Engineer: The target is an ACT domain-containing protein: MRIVKQLAVFLENQPGALLRVTEDLAKNSINILALAVSDTVDHAVVRLVVDEPKKATHLLGEAGVLVVENDLVEVNVANDPGQLTRICKTLETIGSNIEYAYGSAPKDGNSLIYLRIKDAESVLEKLKNEDF

The starting minibinder is: GITREQFLEGAREGIKILKKYPGLFSYHIKQLKKIEKITENSDDDVDKIIEKIKSKGINPILIYFVIFVYEEHLN

Modelled complex:
Amino acid sequence: MRIVKQLAVFLENQPGALLRVTEDLAKNSINILALAVSDTVDHAVVRLVVDEPKKATHLLGEAGVLVVENDLVEVNVANDPGQLTRICKTLETIGSNIEYAYGSAPKDGNSLIYLRIKDAESVLEKLKNEDF
Amino acid sequence: GITREQFLEGAREGIKILKKYPGLFSYHIKQLKKIEKITENSDDDVDKIIEKIKSKGINPILIYFVIFVYEEHLN
């Protein structure tokens, strides 16, 4: 388990807006490790995990794109039934709520899961003390 | 629903967050300061305040940013 940065990218809900972001990242050799999209009538929030979050924030901000960084807890789980349930049970025991979660494609029989939890550093410390 | 006070908190926290990147979000900070002032000066509910913000030509994306900051960083 570790803390990683999420980029929350605020886009107008227009064709090509996400394409421009992904093109700019690719041109600057920044890999997208995971993403999730939330949209409304007028806007989209694209949640990204990238391999160079500081570089990505500055690149997008220089292009006039509104970006906010958030902490996520990255968890590596075996791709077996019940592994996510074990994590959720432990979070319930310590009184932590998962606000949202998303994952990446499985690699080597494991999946990376990204959890949005308030006070992620305190939660991570408690999780390490519970022998995760 | 977000309250007027919560929306104001979101605007203030949003300005603080963006100021961590000197010079990068100057346009957005300027627009957020207008949102903060409109919100401070109004006794209306948040829906009427949002209508006022939109009527002044402020980019609507900043309204969603304010709400996001309240929900993700303060709530």

All structures and binding effects here are computational predictions, with no experimental measurements behind them. What does the binder edit I61L do?

Analyst: I61L ranks about level with the start, which stays in place. In the binder's fourth helix, Ile61 packs against target Phe10 and Leu11. Leucine keeps Leu11 and trades Phe10 for target Glu12 and His43, apparently an even exchange.

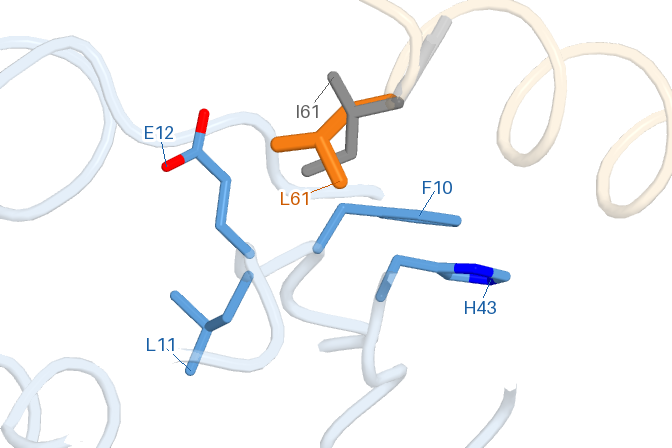
I61L beside target Phe10, Leu11, Glu12 and His43, with the old side chain gray, the new orange and target residues blue. In every panel, a dashed line is a polar contact in that particular model; the text goes by what most predictions agree on, which may be fewer bonds.

Engineer: What about L24F/N59H?

Analyst: It ranks far worse. Binder loop residue Leu24 lies against target His58, Gly61 and Glu62, whereas phenylalanine keeps only Glu62, and binder Tyr21 loses its hydrogen bond to target Glu69. Position 59 only grazes the target either way. The ring may fit poorly, though neither edit is isolated.

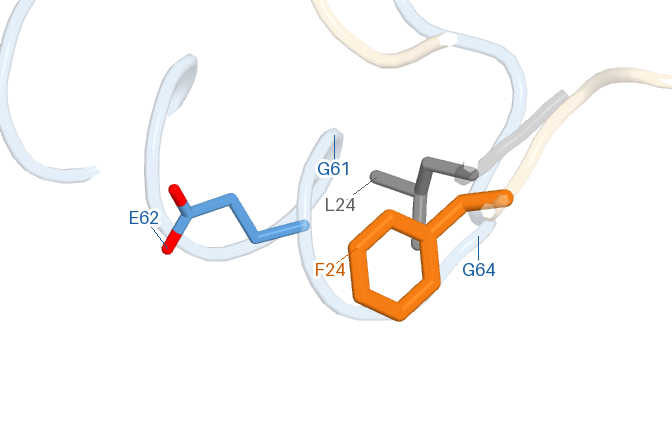
L24F near target Gly61, Glu62 and Gly64, with the old binder overlaid on the new pose.

Engineer: And F65A?

Analyst: F65A ranks better and becomes the best design so far. In the fourth helix, Phe65 touches target Phe10, Leu66 and Val68, while alanine reaches only Phe10. However, binder Phe25 gains target Thr57, binder Ile61 gains target Glu12, and binder His28 hydrogen-bonds to the target's Gly64 backbone. Removing bulk may let these neighbors settle.

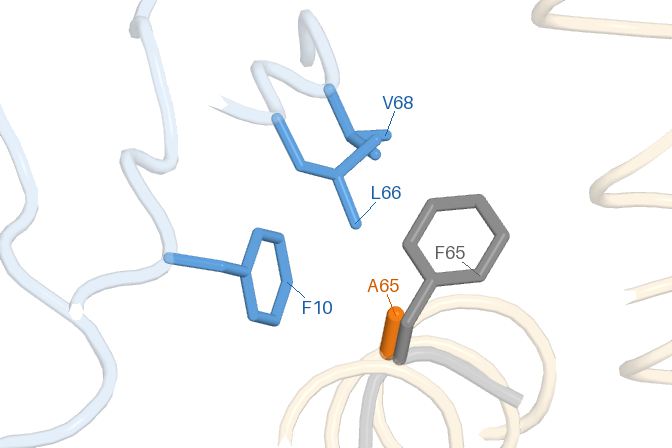
F65A with target Phe10, Leu66 and Val68.

Engineer: How does F25Y fare on that background?

Analyst: It is a poorer predicted binder. The new hydroxyl on the second helix hydrogen-bonds to the target backbone at Val65 and Val67, but packing on target Thr57 disappears, as does binder His28's hydrogen bond. The new bonds may not repay the cost of taking a hydroxyl out of water.

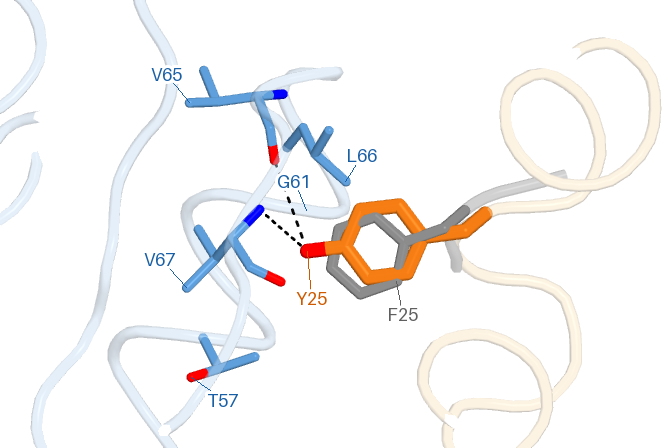
F25Y with target Thr57, Gly61 and Val65 through Val67.

Engineer: What about F25Y/A65K?

Analyst: That scores far below the best design so far. Tyr25 again loses target Thr57, while Lys65 lies against target Phe10 and Leu66. Since F25Y alone costs less, lysine probably adds harm by bringing bulk and charge to a hydrophobic patch.

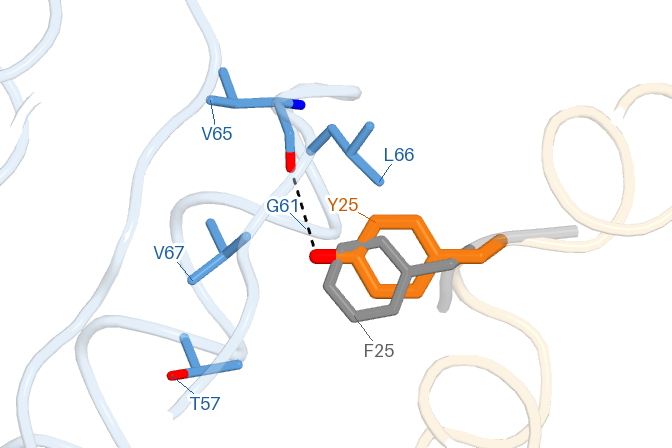
F25Y in the paired design, near target Thr57, Gly61, Val65 and Leu66.

Engineer: How does L24I/L62A do?

Analyst: It ranks about the same and is not kept. Ile24 preserves packing on target His58, Gly61 and Glu62, though not Thr57. Binder Leu62 only brushes target Leu66, so alanine seems to sacrifice little.

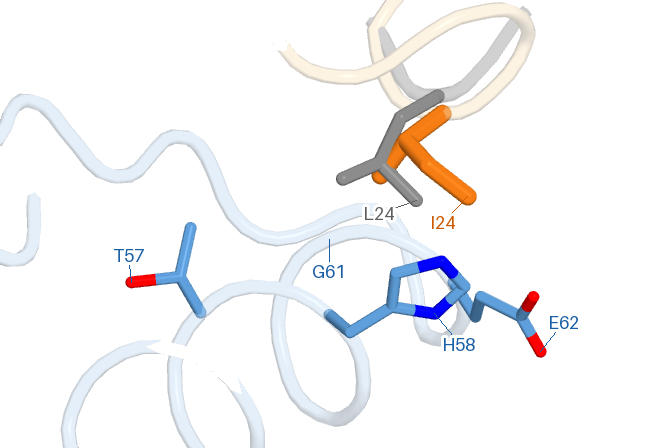
L24I with target Thr57, His58, Gly61 and Glu62.

Engineer: And F25N/N59K?

Analyst: This pair is expected to hurt greatly. Asn25 gives up the ring's packing on target Thr57, Gly61 and Leu66. In the binder loop, Lys59 loses asparagine's hydrogen bond to target Glu12 and hardly meets it despite their opposite charges. Either loss could matter.

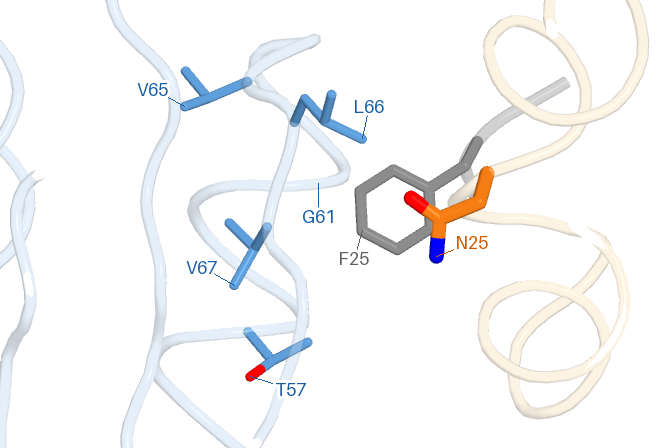
F25N with target Thr57, Gly61 and Leu66.

Engineer: What comes of G14A/Y64A?

Analyst: It scores above the best design so far, so both edits join F65A. Binder Tyr64 only skims target Phe10, while Ala64 packs against Phe10 and His43. Binder Lys54 gains a salt bridge to target Asp42, which binder Pro60 also touches. The smaller residue may permit a closer approach. Ala14 makes no lasting target contact but could stabilize the first helix, so the credit cannot be assigned.

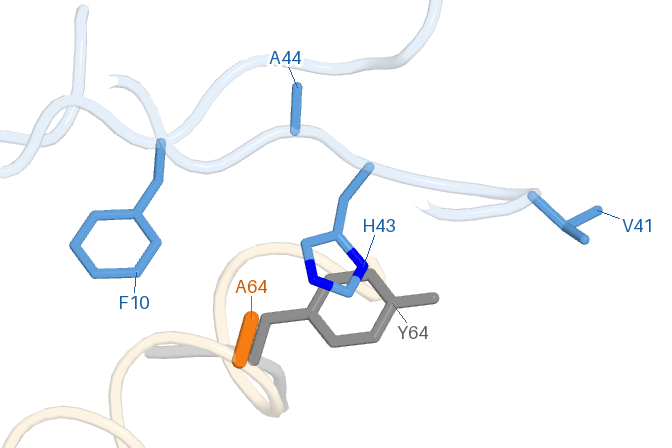
Y64A with target Phe10, Val41, His43 and Ala44.

Engineer: How about H28T/H73K?

Analyst: It is a much poorer predicted binder. In the second helix, Thr28 scarcely reaches target Leu66, which His28 packs against, and binder Phe25 loses Leu66 too. Lys73 keeps histidine's contacts with target Glu69 and Asn70 and adds a hydrogen bond to the latter. Uncovering Leu66 seems the likelier cause, although binder Lys54's salt bridge also goes.

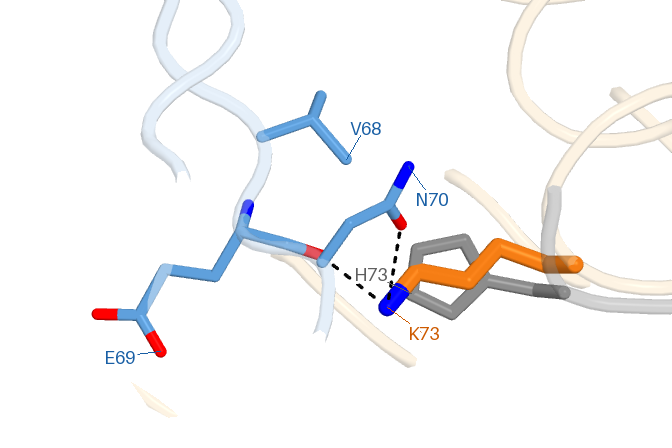
H73K with target Val68, Glu69 and Asn70.

Engineer: What does L24Q do?

Analyst: L24Q ranks worse. Glutamine hydrogen-bonds to target His58 and still touches Glu62, but loses Gly61. Glycine leaves a shallow hollow on the target helix, which an aliphatic side chain probably fills better than an amide.

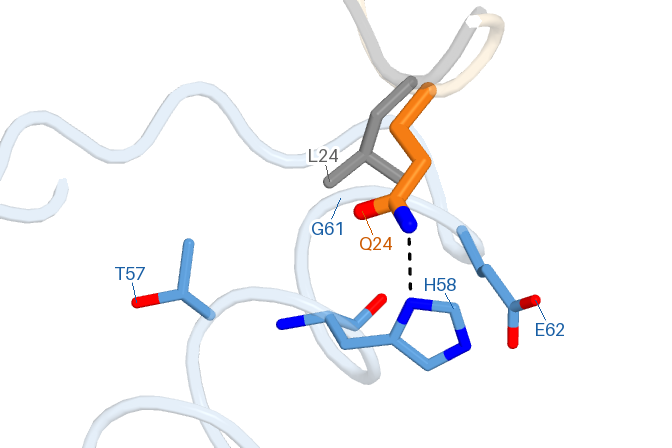
L24Q with target Thr57, His58, Gly61 and Glu62.

Engineer: And F68V/H73K?

Analyst: The ranking hardly moves, and neither edit is kept. Binder Phe68 spans target Ala8, Phe10, Val68 and Asn70, while valine retains just Phe10, which may suffice. Lys73 again bonds to target Asn70. Its apparent tolerance here points toward H28T as the earlier problem.

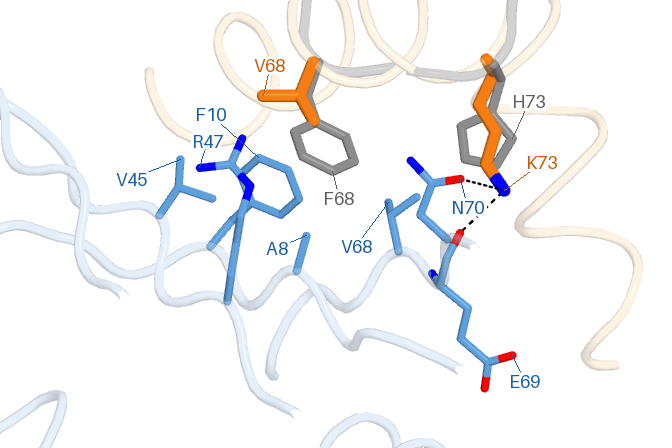
F68V/H73K with target Ala8, Phe10 and Val68 through Asn70.

Engineer: What about Y21F?

Analyst: It scores level with the best design so far, which stands. This binder loop residue loses its hydrogen bond to target Glu69 but packs against it instead, while keeping target Thr57 and His58. The hydroxyl looks dispensable.

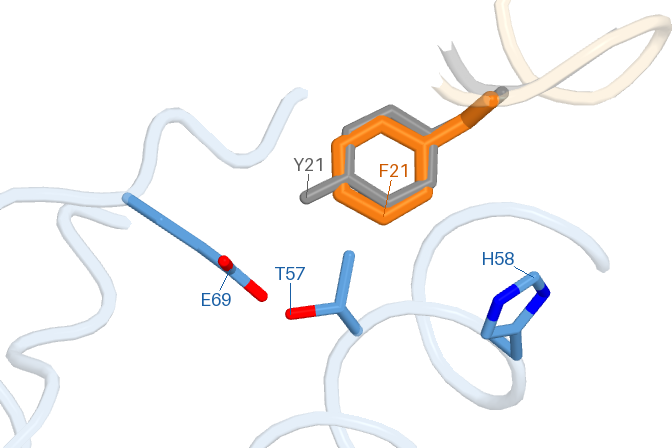
Y21F with target Thr57, His58 and Glu69.

Engineer: How does F68N/V69R fare?

Analyst: It is expected to hurt. Asn68 keeps target Phe10 but exchanges its other packing for hydrogen bonds to target Arg47 and Asn70. Arg69 abandons valine's contact with target Val68 and sits near target Arg116, while binder Glu72 loses hydrogen bonds to target Asn70 and Tyr100. Charge repulsion, lost packing or both may be responsible.

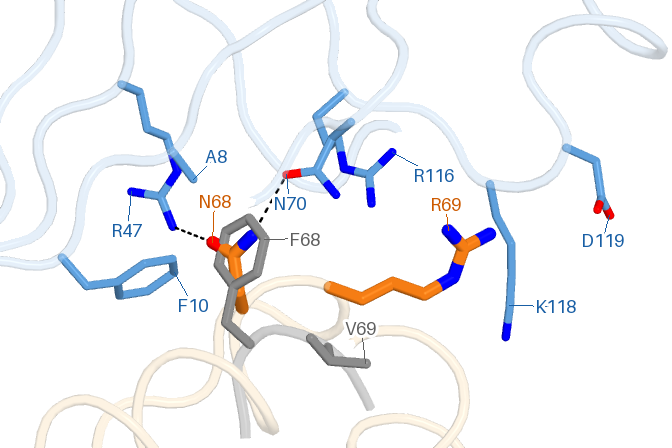
F68N/V69R with target Ala8, Phe10, Arg47, Asn70 and Arg116.

Engineer: And N75A?

Analyst: N75A ranks about the same and is not carried forward. The binder's terminal asparagine grazes target Lys118. Alanine makes a backbone hydrogen bond there, which needs no particular side chain.

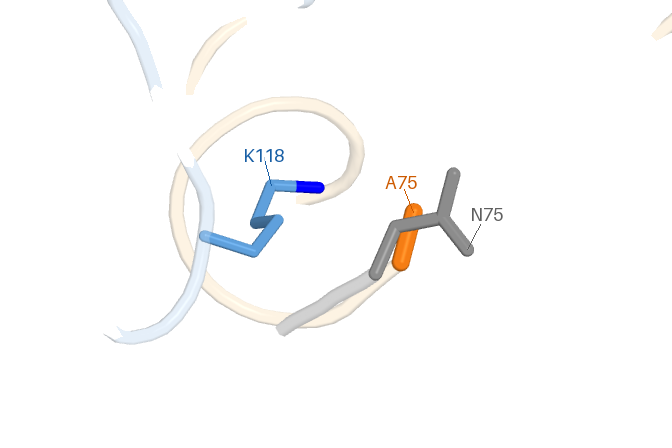
N75A with target Lys118.

Engineer: What comes of I17F/F25L?

Analyst: The design ranks far worse. On the first helix, Phe17 turns a glancing contact with target Val68 into packing on Val68 and Glu69. Leu25 keeps target Gly61 but trades Leu66 for Gly64, and binder Ile61 loses target Phe10 and Leu11. Either edit might disturb how the helices sit.

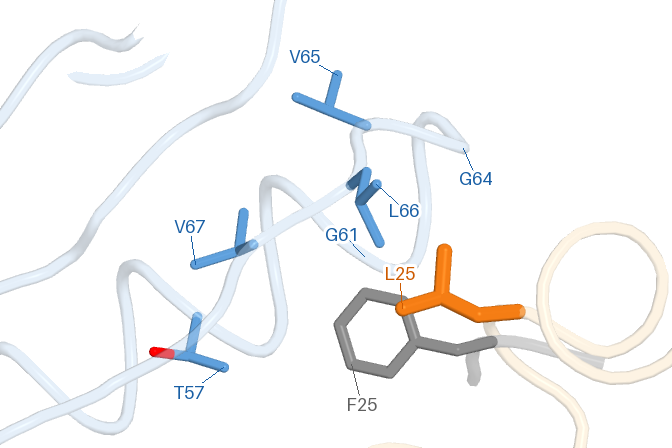
F25L with target Gly61, Gly64 and Leu66.

Engineer: How about Y21H?

Analyst: It is a comparable predicted binder, so tyrosine stays. Histidine only brushes target Thr57 and Glu69, giving up tyrosine's packing and hydrogen bond. Binder Leu24 and Phe25 gain target Thr57 and Val67, respectively, perhaps compensating.

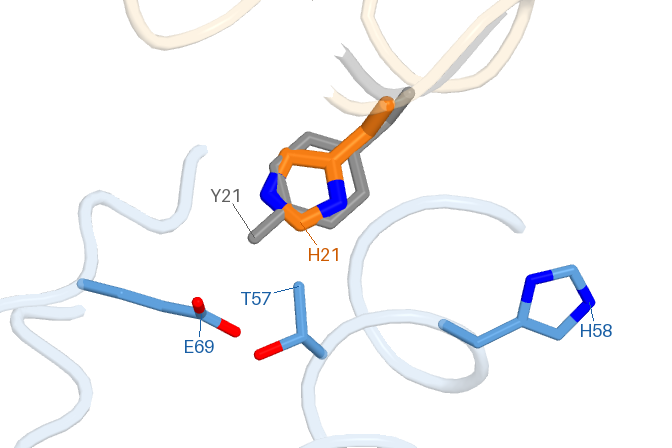
Y21H with target Thr57, His58 and Glu69.

Engineer: And L24F/A65R?

Analyst: It scores far below the best design so far, and the pose shifts. Phe24 again holds only target Glu62. Arg65 keeps target Phe10, reaches Leu66 and forms a salt bridge with Glu12, yet binder Leu18 loses Leu66 and binder Tyr21 loses its hydrogen bond. Bulk at either position could displace the binder.

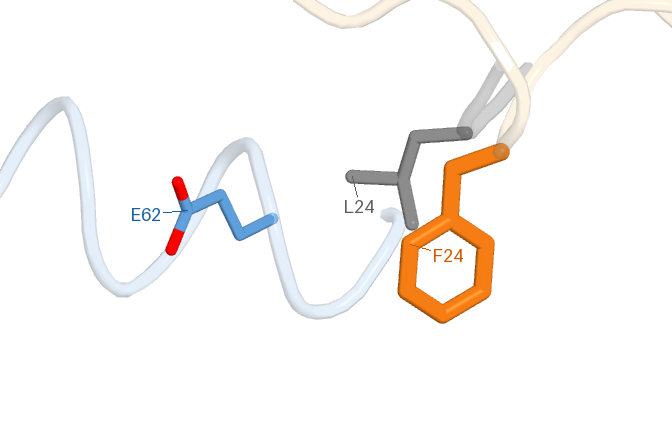
L24F near target Glu62, with the old binder overlaid on the new pose.

Engineer: Which design is best overall?

Analyst: G14A/Y64A/F65A, which ranks better than the start and has a confidently predicted interface: GITREQFLEGAREAIKILKKYPGLFSYHIKQLKKIEKITENSDDDVDKIIEKIKSKGINPILIAAVIFVYEEHLN

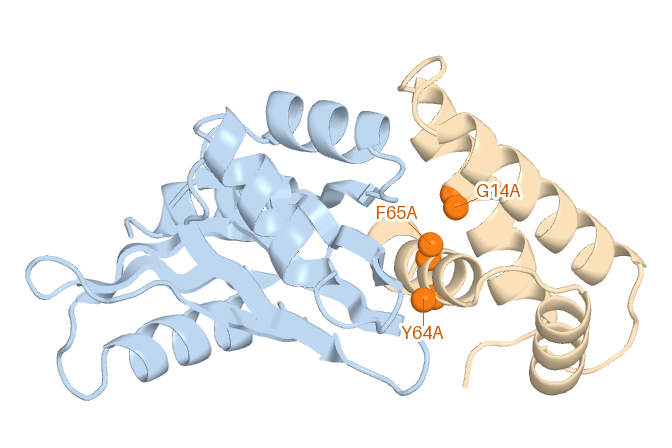
The final complex, with the target pale blue, the binder pale orange and the changed side chains as orange spheres.

Engineer: What does this target want from a binder?

Analyst: The predictions favor close, largely hydrophobic packing around target Gly61, Leu66 and Phe10. On the binder, that means leucine or isoleucine at 24 and 61, phenylalanine at 25, and probably His28 beside Leu18. They favor alanine at 65, and alanines at 14 and 64 as a pair. Position 68 appears to accept phenylalanine or valine, while 21 and 75 tolerate the substitutions tried.

Around that core, binder Glu72 pairs with target Arg47 and Arg116, and binder Lys54 with target Asp42, though no edit tests either directly.

The predictions disfavor glutamine at binder position 24 and tyrosine at 25, despite their added hydrogen bonds. Less certainly, since these edits come in pairs, they disfavor a ring at 24, smaller residues at 25 or 28, and long positive side chains at 65 or 69.